Substitutions in a nanobody against a DUF3253 domain-containing protein

The starting design is a 112-residue nanobody modelled against the helices and neighbouring loops of a DUF3253 domain-containing protein from leotiomyceta. All structures and binding effects here come from computation rather than experiment.

Target sequence: MEEPRDILYSHLSNLLNTREYPKTICPSEVARALSRSDLDLLHAESWRDTMPSIRELVWAMRDAGEVEILQKGEVLENDVGLEQIKGPIRARKTQP

Starting nanobody: EVQLVESGGGLVQAGGSLRLSCVASGITGPLINMAWYRQPPGNERDWVATIYLTITFYADSVKGRFTVSRDNAKNTLYLQMNSLEPEDTATYYCWDSIRGIWGQGTLVTVSS

This is the structural model for those sequences.
């Protein structure tokens, strides 16, 4: 049985891997891609309920060097925590 | 408010092991996104390991030797370091990625 958090990681990773650099994704694209069965496994009533978890995962992947996070077209410094930002963010896979 | 305090550092010979702890205080919920970083003498701070719920990530240089874990009942993050090498010498920092907070660091010195 797949862990619920692996569902989000799989969807996020897939979208990041298929989006051609330097284009970005919005976390809501991951949320809206979840199926009804995905949502049931995540104990979410709607895709919107998954948004906090997706943002947390984006921040973990940023720390691990797998993604970079952007606001208003600029990459956030790596020492900016999730609760320290306001407004929409975007993400993209880092290049080797 | 929220504070992170590392401990467990010290002097160890190559091949040895250490377990670092990072205790969080002032927190009102579980530790969610936590990481270990290290700063070798005279160098920039480097990422070591991250834990998000059950998912863990490791830098290639420590994979297989270091294990990050968490005990939410104690609000504590751990880093088990095995097969230590002189290149692991650094000040190790705990990082709360959600709150954007660093600990003060604990020094690990690995002698050959």
């Amino acid at each position: 049985m797949e862990e619920p958090r692996d569902i989000l990681y799989s969807h996020l990773s897939n979208l990041l891997n298929t989006r051609e650099y330097p284009k970005t994704i919005c976390p809501s694209e991951v949320a809206r891609a979840l199926s009804r069965s995905d949502l049931d496994l995540l104990h979410a009533e709607s895709w919107r309920d998954t948004m906090p978890s997706i943002r947390e995962l984006v921040w973990a992947m940023r720390d691990a060097g797998e993604v970079e996070i952007l606001q208003k077209g600029e990459v956030l410094e790596n020492d900016v925590g999730l609760e320290q930002i306001k407004g929409p963010i975007r993400a993209r896979k880092t290049q080797p | 408010e929220v504070q992170l305090v590392e401990s467990g550092g010290g002097l160890v010979q190559a091949g040895g092991s250490l377990r670092l702890s990072c205790v969080a205080s002032g927190i009102t919920g579980p530790l969610i996104n936590m990481a270990w970083y290290r700063q070798p003498p005279g160098n920039e701070r480097d990422w070591v390991a991250t834990i998000y719920l059950t998912i863990t990530f490791y830098a290639d240089s420590v994979k297989g030797r270091f294990t990050v874990s968490r005990d939410n009942a104690k609000n504590t993050l751990y880093l088990q370091m095995n097969s230590l090498e002189p290149e692991d010498t650094a000040t190790y920092y705990c990082w709360d990625s959600i709150r954007g907070i660093w600990g003060q660091g604990t020094l690990v010195t690995v002698s050959s």

Numbering runs sequentially along each chain, without an antibody scheme. The binder's CDR1 meets target Glu56 and Ala60, while CDR2 spreads from target Arg5 and Tyr9 across the helical stretch from Ser53 to Ala64. CDR3 hydrogen bonds to target Asp63 and pairs its backbone with Leu82 and Glu83. Each variant is built on the best design so far, the current lead, which is initially this one.

Variant 1. The binder's isoleucine 32 and asparagine 33 both go to tyrosine, and leucine 53 to aspartate. Ile32 packs against target Glu56, Asn33 touches Glu56 and Ala60, and Leu53 rests on Arg5. This variant is predicted to engage the target far less strongly than the current lead. Both tyrosines make hydrogen bonds and Asp53 forms a salt bridge with target Arg5, but binder Val-free packing elsewhere suffers, with Thr50 and Ile98 losing contacts. The bulky rings may be displacing their neighbours.

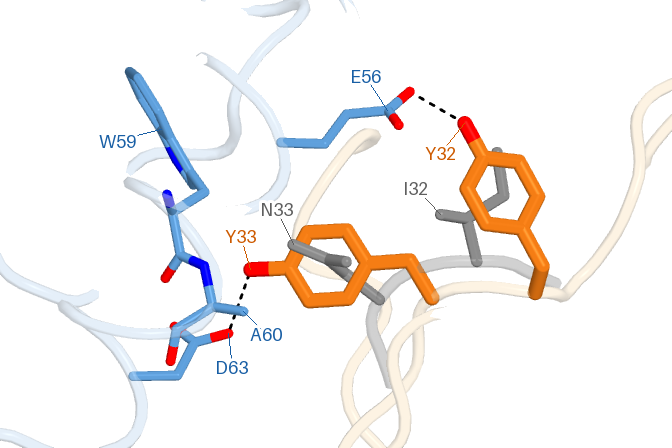
Asparagine 33 and isoleucine 32 to tyrosine near target Glu56, Trp59, Ala60 and Asp63, with old side chains gray, new ones orange and target residues blue. Only one of the repeated predictions is pictured each time, with dashes for its possible hydrogen bonds; a bond that most other predictions lack is treated as absent in the text.

Variant 2. Tyrosine 52 goes to phenylalanine and isoleucine 55 to methionine. Tyr52 hydrogen bonds to the backbone of target Ser53 and packs against Glu56, Leu57 and Ala60, while Ile55 touches Arg5. The pair appears highly detrimental to predicted binding. Phe52 keeps the packing and Met55 also reaches target Tyr9, but the hydrogen bond disappears with the hydroxyl, a plausible cause.

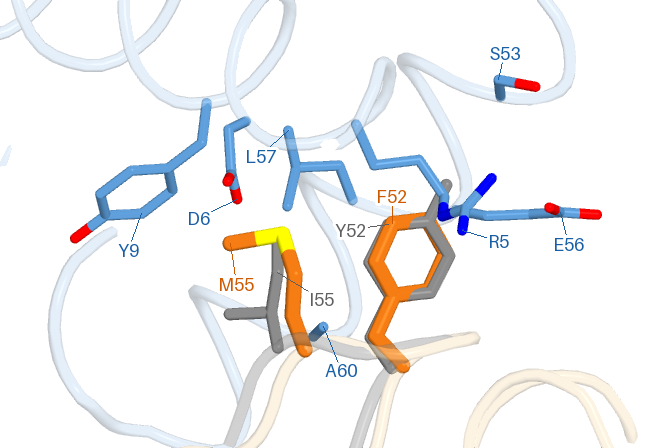
Tyrosine 52 to phenylalanine and isoleucine 55 to methionine near target Arg5, Tyr9, Ser53 and Leu57.

Variant 3. Tyrosine 52 goes to arginine, and phenylalanine 57 to valine. The first ring lies along the target's Ser53 to Ala60 stretch, the second against Tyr9, Ala64 and Glu66. Predicted affinity drops sharply. No reliable pose emerges, perhaps because neither replacement supplies a broad aromatic face.

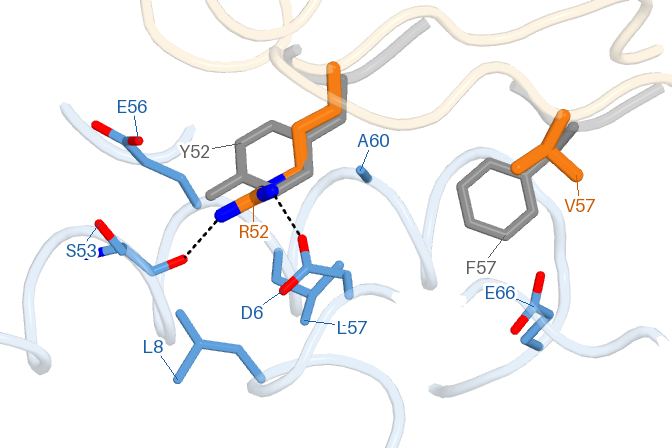
Tyrosine 52 to arginine and phenylalanine 57 to valine near target Ser53, Leu57, Ala60 and Glu66.

Variant 4. Isoleucine 32 goes to leucine, isoleucine 98 to arginine, and arginine 99 to tyrosine. Both isoleucines touch target Glu56, Ile98 also lies against Leu82 and Glu83, and Arg99 only grazes Glu83 and Gln84. The variant is expected to bind much less strongly than the current lead. Its placement is uncertain. Despite the nearby acids, position 98 may need compact hydrophobic packing more than charge.

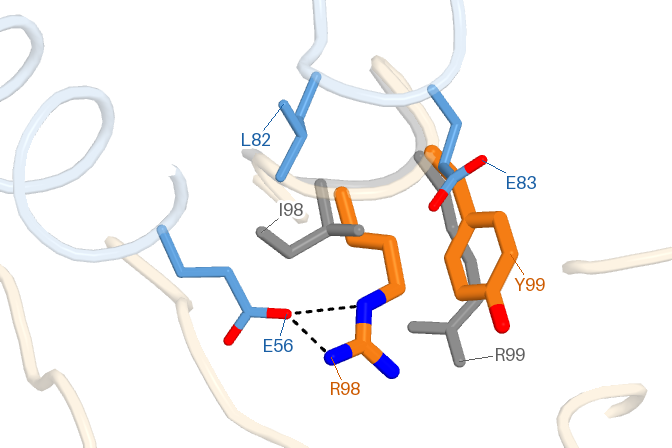
Isoleucine 98 to arginine and arginine 99 to tyrosine near target Glu56, Leu82 and Glu83.

Variant 5. Leucine 53, on target Arg5, goes to glutamine, and phenylalanine 57, on Tyr9, Ala64 and Glu66, goes to isoleucine. These substitutions appear very harmful to modelled binding. There is no dependable pose, but as with valine, a branched aliphatic side chain may not cover the ring's patch.

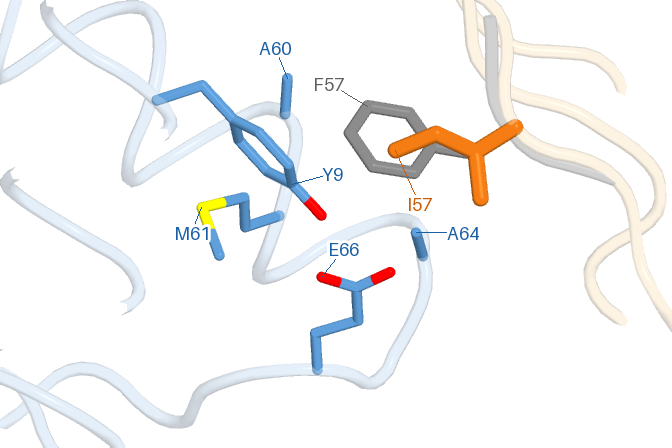
Phenylalanine 57 to isoleucine, overlaid on the earlier pose, near target Tyr9, Met61, Ala64 and Glu66.

Variant 6. Threonine 50 goes to tryptophan, isoleucine 55 to aspartate, and isoleucine 98 to serine. They touch, respectively, target Ala60, Arg5, and the group of Glu56, Leu82 and Glu83. Computed affinity falls steeply, and the binder finds no clear position. Tryptophan could crowd the helix, while both isoleucine replacements give up hydrophobic surface.

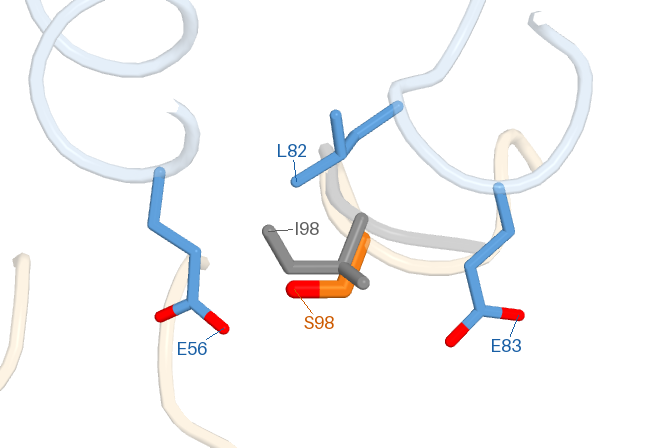
Isoleucine 98 to serine near target Glu56, Leu82 and Glu83.

Variant 7. Leucine 31 goes to arginine, leucine 53 to phenylalanine, and arginine 99 to lysine. Leu31 has no lasting contact, Leu53 touches target Arg5, and Arg99 brushes Glu83 and Gln84. This variant is predicted to engage the target more strongly, and it becomes the current lead. Lys99 forms a salt bridge with target Glu83 and a backbone hydrogen bond to Gln84. Phe53 packs on Arg5, binder Thr54 gains a hydrogen bond to target Glu3, and Arg31 makes no steady contact. The charge pair and the ring against arginine could both help, though their shares cannot be separated.

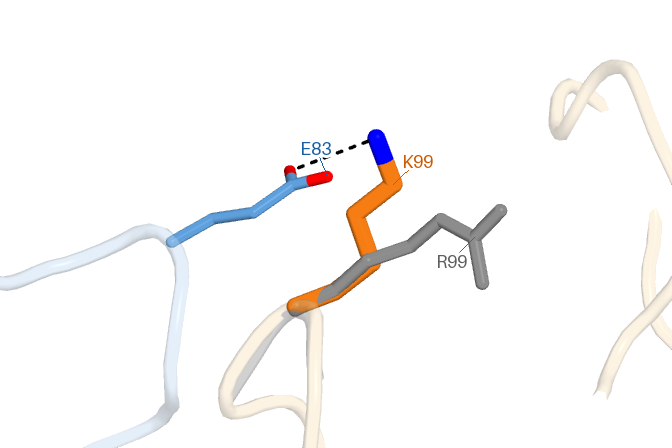
Arginine 99 to lysine beside target Glu83.

Variant 8. Tyrosine 52 goes to histidine, serine 97 to glycine, and glycine 100 to aspartate. Tyr52 now touches target Arg5 as well as its original partners, while the backbones of Ser97 and Gly100 bond to Leu82 and Gln84. The combination appears strongly detrimental to predicted binding, leaving no trustworthy pose. Histidine may be too short to reach target Ser53, and moving glycines around may unsettle CDR3.

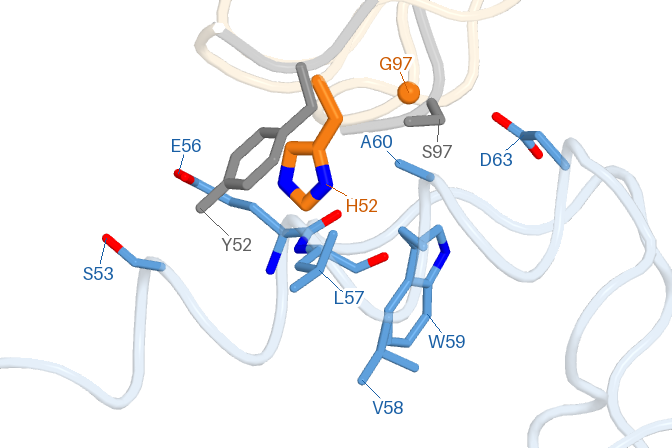
Tyrosine 52 to histidine and serine 97 to glycine, overlaid on the earlier pose, near target Ser53, Glu56, Trp59 and Asp63.

Variant 9. Phenylalanine 57 goes to tyrosine and glycine 100 to serine. Phe57 here contacts target Tyr9, Met61, Ala64 and Glu66, and Gly100 bonds to Gln84. Expected affinity decreases greatly. Each change only adds a small polar group, yet no convincing pose remains, so one or both sites may have little spare room.

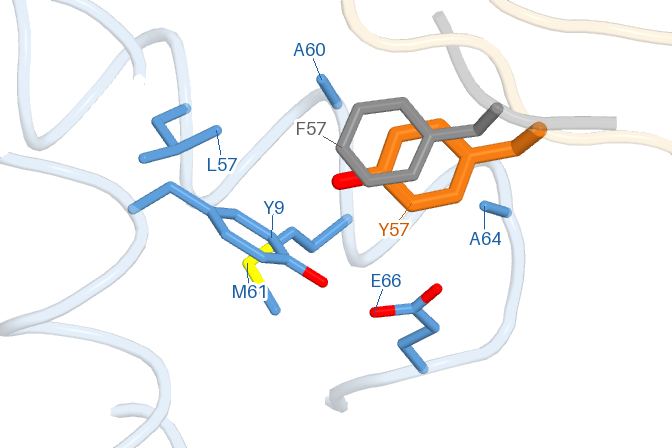
Phenylalanine 57 to tyrosine near target Tyr9, Met61, Ala64 and Glu66.

Variant 10. Serine 97 goes to alanine and glycine 100 to leucine, at residues whose backbones bond to target Leu82 and Gln84. The variant is modelled as binding far more weakly than the current lead, with its orientation unresolved. Backbone bonds depend on loop shape, and position 100 may need glycine's conformational freedom.

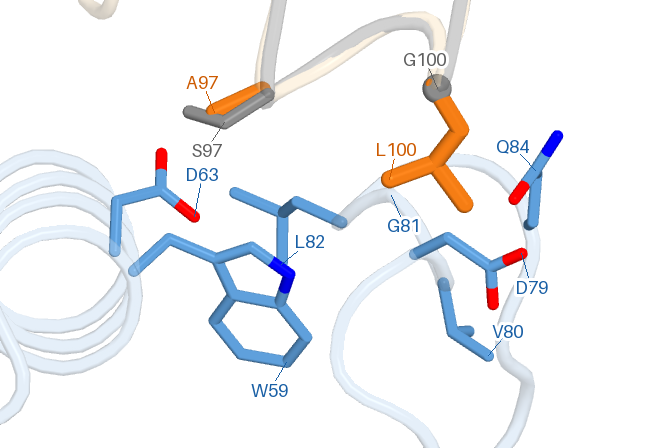
Serine 97 to alanine and glycine 100 to leucine, overlaid on the earlier pose, near target Trp59, Asp63, Leu82 and Gln84.

Variant 11. Tyrosine 52 and serine 97 both go to isoleucine, and isoleucine 98 to proline. Tyr52 bonds to target Ser53, while Ser97 and Ile98 pair with the Leu82 and Glu83 backbone. The set appears very damaging to computed binding, and no firm pose results. Proline lacks a backbone NH and probably disrupts that pairing, on top of the lost tyrosine.

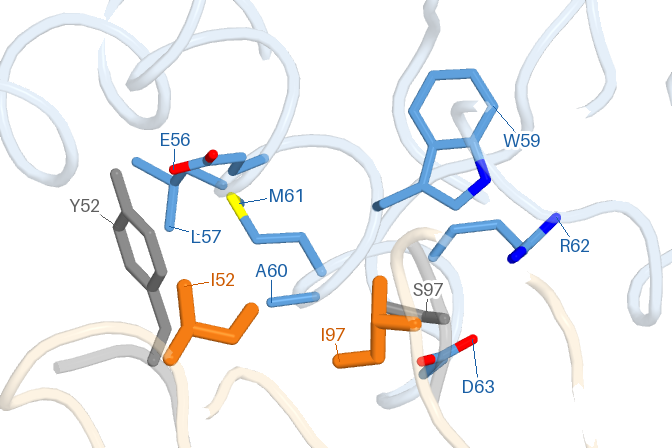
Tyrosine 52 and serine 97 to isoleucine, overlaid on the earlier pose, near target Glu56, Trp59, Ala60 and Asp63.

Variant 12. Methionine 34 goes to asparagine, threonine 50 to valine, and tryptophan 95 to tyrosine. Met34 has no steady contact, Thr50 touches target Ala60, and Trp95 bonds to Asp63 and packs on Asp79. Predicted affinity increases, making this the current lead. Val50 covers target Ala60, Asp63 and Ala64, and Tyr95 packs on Asp63 and bonds to the Asp79 backbone. Asn34 stays off the target, and binder Gly100 loses its bond to target Gln84. Swapping threonine's hydroxyl for a methyl plausibly suits the alanine-rich surface, though that change is not isolated.

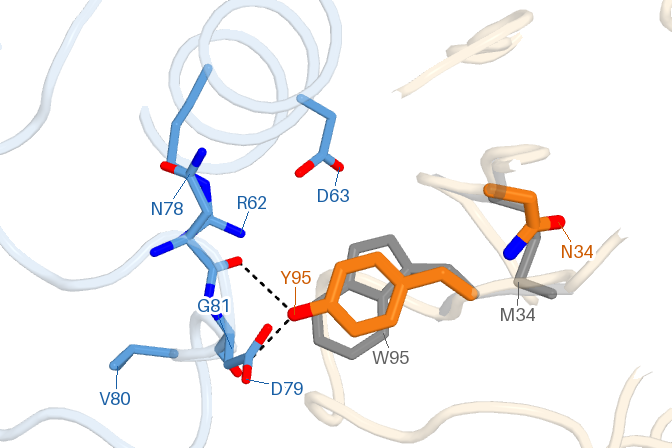
Tryptophan 95 to tyrosine and methionine 34 to asparagine, with target Arg62, Asp63 and Asp79.

Variant 13. Isoleucine 32 goes to tyrosine, phenylalanine 53 to glycine, and serine 97 to threonine. Ile32 touches target Glu56, Phe53 touches Arg5, and Ser97 bonds to Asp63 and Leu82. This variant is predicted to hold the target much less strongly than the current lead. Thr97 keeps both bonds and adds packing, but positions 32 and 53 lose contact and binder Thr54 releases target Glu3. Those losses likely outweigh the gain.

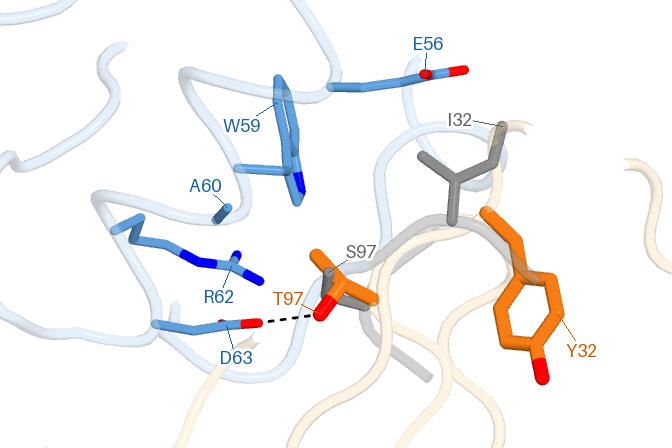
Serine 97 to threonine and isoleucine 32 to tyrosine near target Glu56, Trp59 and Asp63.

Variant 14. Isoleucine 55, on target Arg5, goes to valine, and tyrosine 95, between Asp63 and Asp79, goes to glycine. The pair appears severely detrimental to modelled binding. No pose is well supported, and deleting the ring at 95 probably leaves a gap.

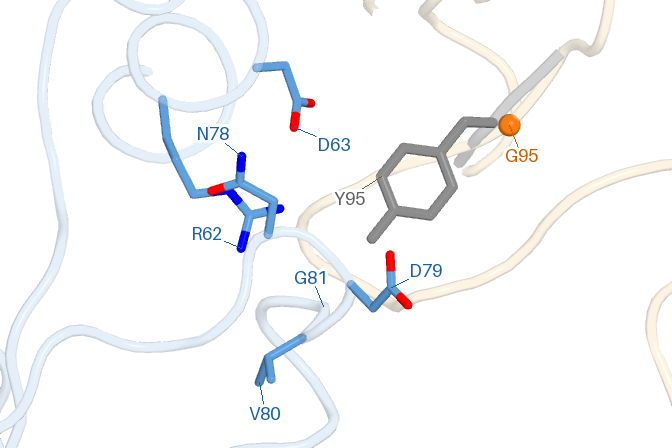
Tyrosine 95 to glycine, overlaid on the earlier pose, near target Arg62, Asp63 and Asp79.

Variant 15. Phenylalanine 53 goes to proline, serine 97 to glycine, and lysine 99 to leucine. Their side chains meet target Arg5, Asp63 and Glu83 respectively. Expected affinity plunges, and the placement becomes unreliable. Removing a ring, a hydroxyl and a charge together may weaken both loops' hold.

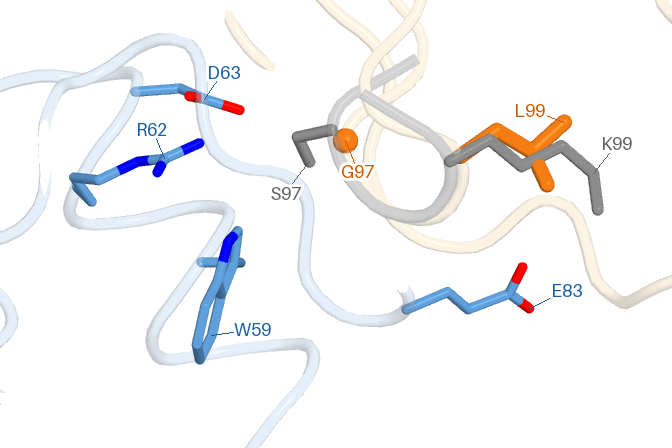
Serine 97 to glycine and lysine 99 to leucine, overlaid on the earlier pose, near target Trp59, Asp63 and Glu83.

Variant 16. Tyrosine 52 goes to phenylalanine, phenylalanine 53 to arginine, and serine 97 to threonine. Both rings touch target Arg5, Tyr52 bonds to Ser53, and Ser97 bonds to Asp63 and Leu82. The variant is computed to engage far less strongly than the current lead. Binder Arg53 bonds to target Ser53 and Thr97 adds a bond to Arg62, but Phe52 loses its hydrogen bond and neither 52 nor 53 touches Arg5. Loosening this part of CDR2 is a likely cost.

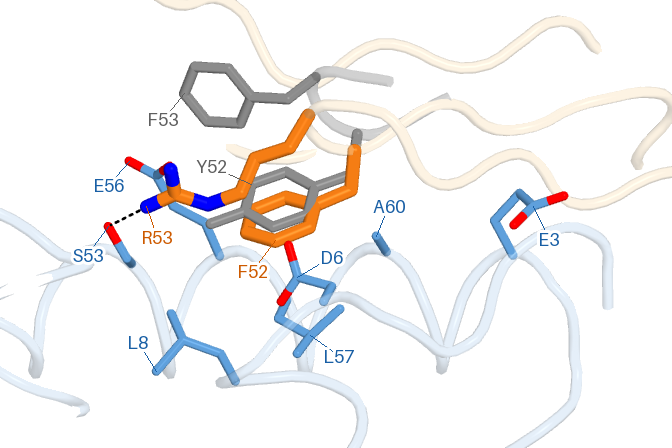
Tyrosine 52 to phenylalanine and phenylalanine 53 to arginine near target Glu3, Ser53, Glu56 and Leu57.

Variant 17. Isoleucine 32, on target Glu56, goes to leucine, and lysine 99, paired with Glu83, goes to serine. These substitutions appear highly unfavorable for predicted binding. Ser99 keeps the backbone bond to target Gln84 but not the salt bridge, Leu32 loses contact, and CDR2 loses contacts with Glu3 and Arg5. Both the charge and isoleucine's shape may matter.

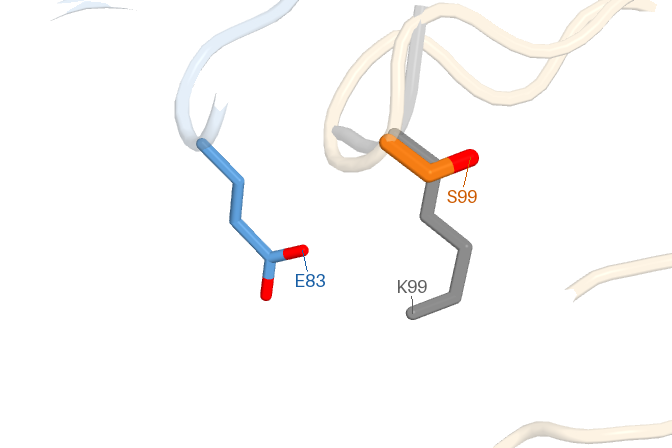
Lysine 99 to serine beside target Glu83.

Variant 18. Glycine 29, which has no steady contact, goes to glutamate, and tyrosine 95, touching target Asp63 and Asp79, returns to tryptophan. Predicted affinity rises, and this becomes the current lead. Trp95 again bonds to target Asp63 and packs on Asp79, while binder Ser97 trades its Asp63 bond for packing on Trp59. Glu29 sits near the like-charged target Glu83, so its contacts explain no gain. Tryptophan may simply fit better, which would suggest that variant 12 advanced through its other substitutions.

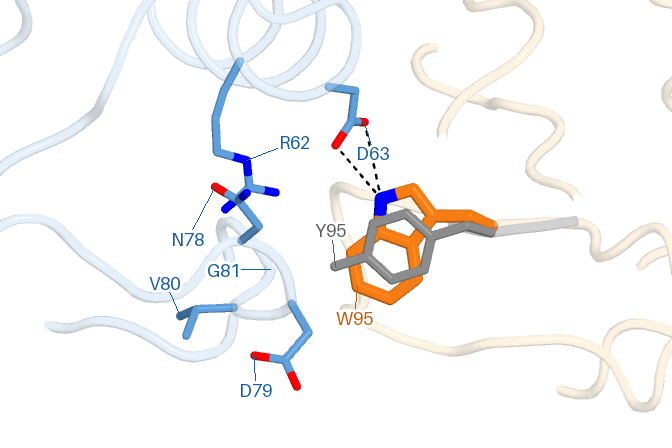
Tyrosine 95 to tryptophan near target Arg62, Asp63 and Asp79.

Variant 18 is the best design overall, with a confidently modelled interface and far better predicted binding than the start. It carries Glu29, Arg31, Asn34, Val50, Phe53 and Lys99.

Final nanobody: EVQLVESGGGLVQAGGSLRLSCVASGITEPRINNAWYRQPPGNERDWVAVIYFTITFYADSVKGRFTVSRDNAKNTLYLQMNSLEPEDTATYYCWDSIKGIWGQGTLVTVSS

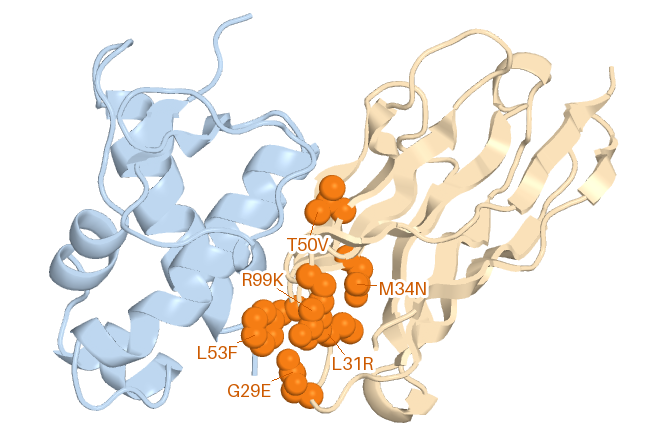
The final complex, with the target pale blue, the binder pale orange and side chains differing from the start as orange spheres.

Since substitutions always came in groups, preferences at single positions remain inferences. In CDR2, the predictions favor a small hydrophobic residue at 50 over target Ala60 and Ala64, and tyrosine at 52 for both packing and its bond to the target Ser53 backbone. They also favor phenylalanine at 53 and isoleucine at 55 against target Arg5, and phenylalanine at 57 against Tyr9 and Met61. In CDR1, isoleucine at 32 suits target Glu56.

In CDR3, they favor a large aromatic at 95 between target Asp63 and Asp79, Ser97 and Ile98 pairing with the target backbone, lysine at 99 facing target Glu83, and glycine at 100. They disfavor replacing Tyr52 or Phe57, even conservatively, adding bulk at 32, 33 or 100, and putting polar residues or proline at 98. Extra hydrogen bonds do not appear to compensate when established packing is lost.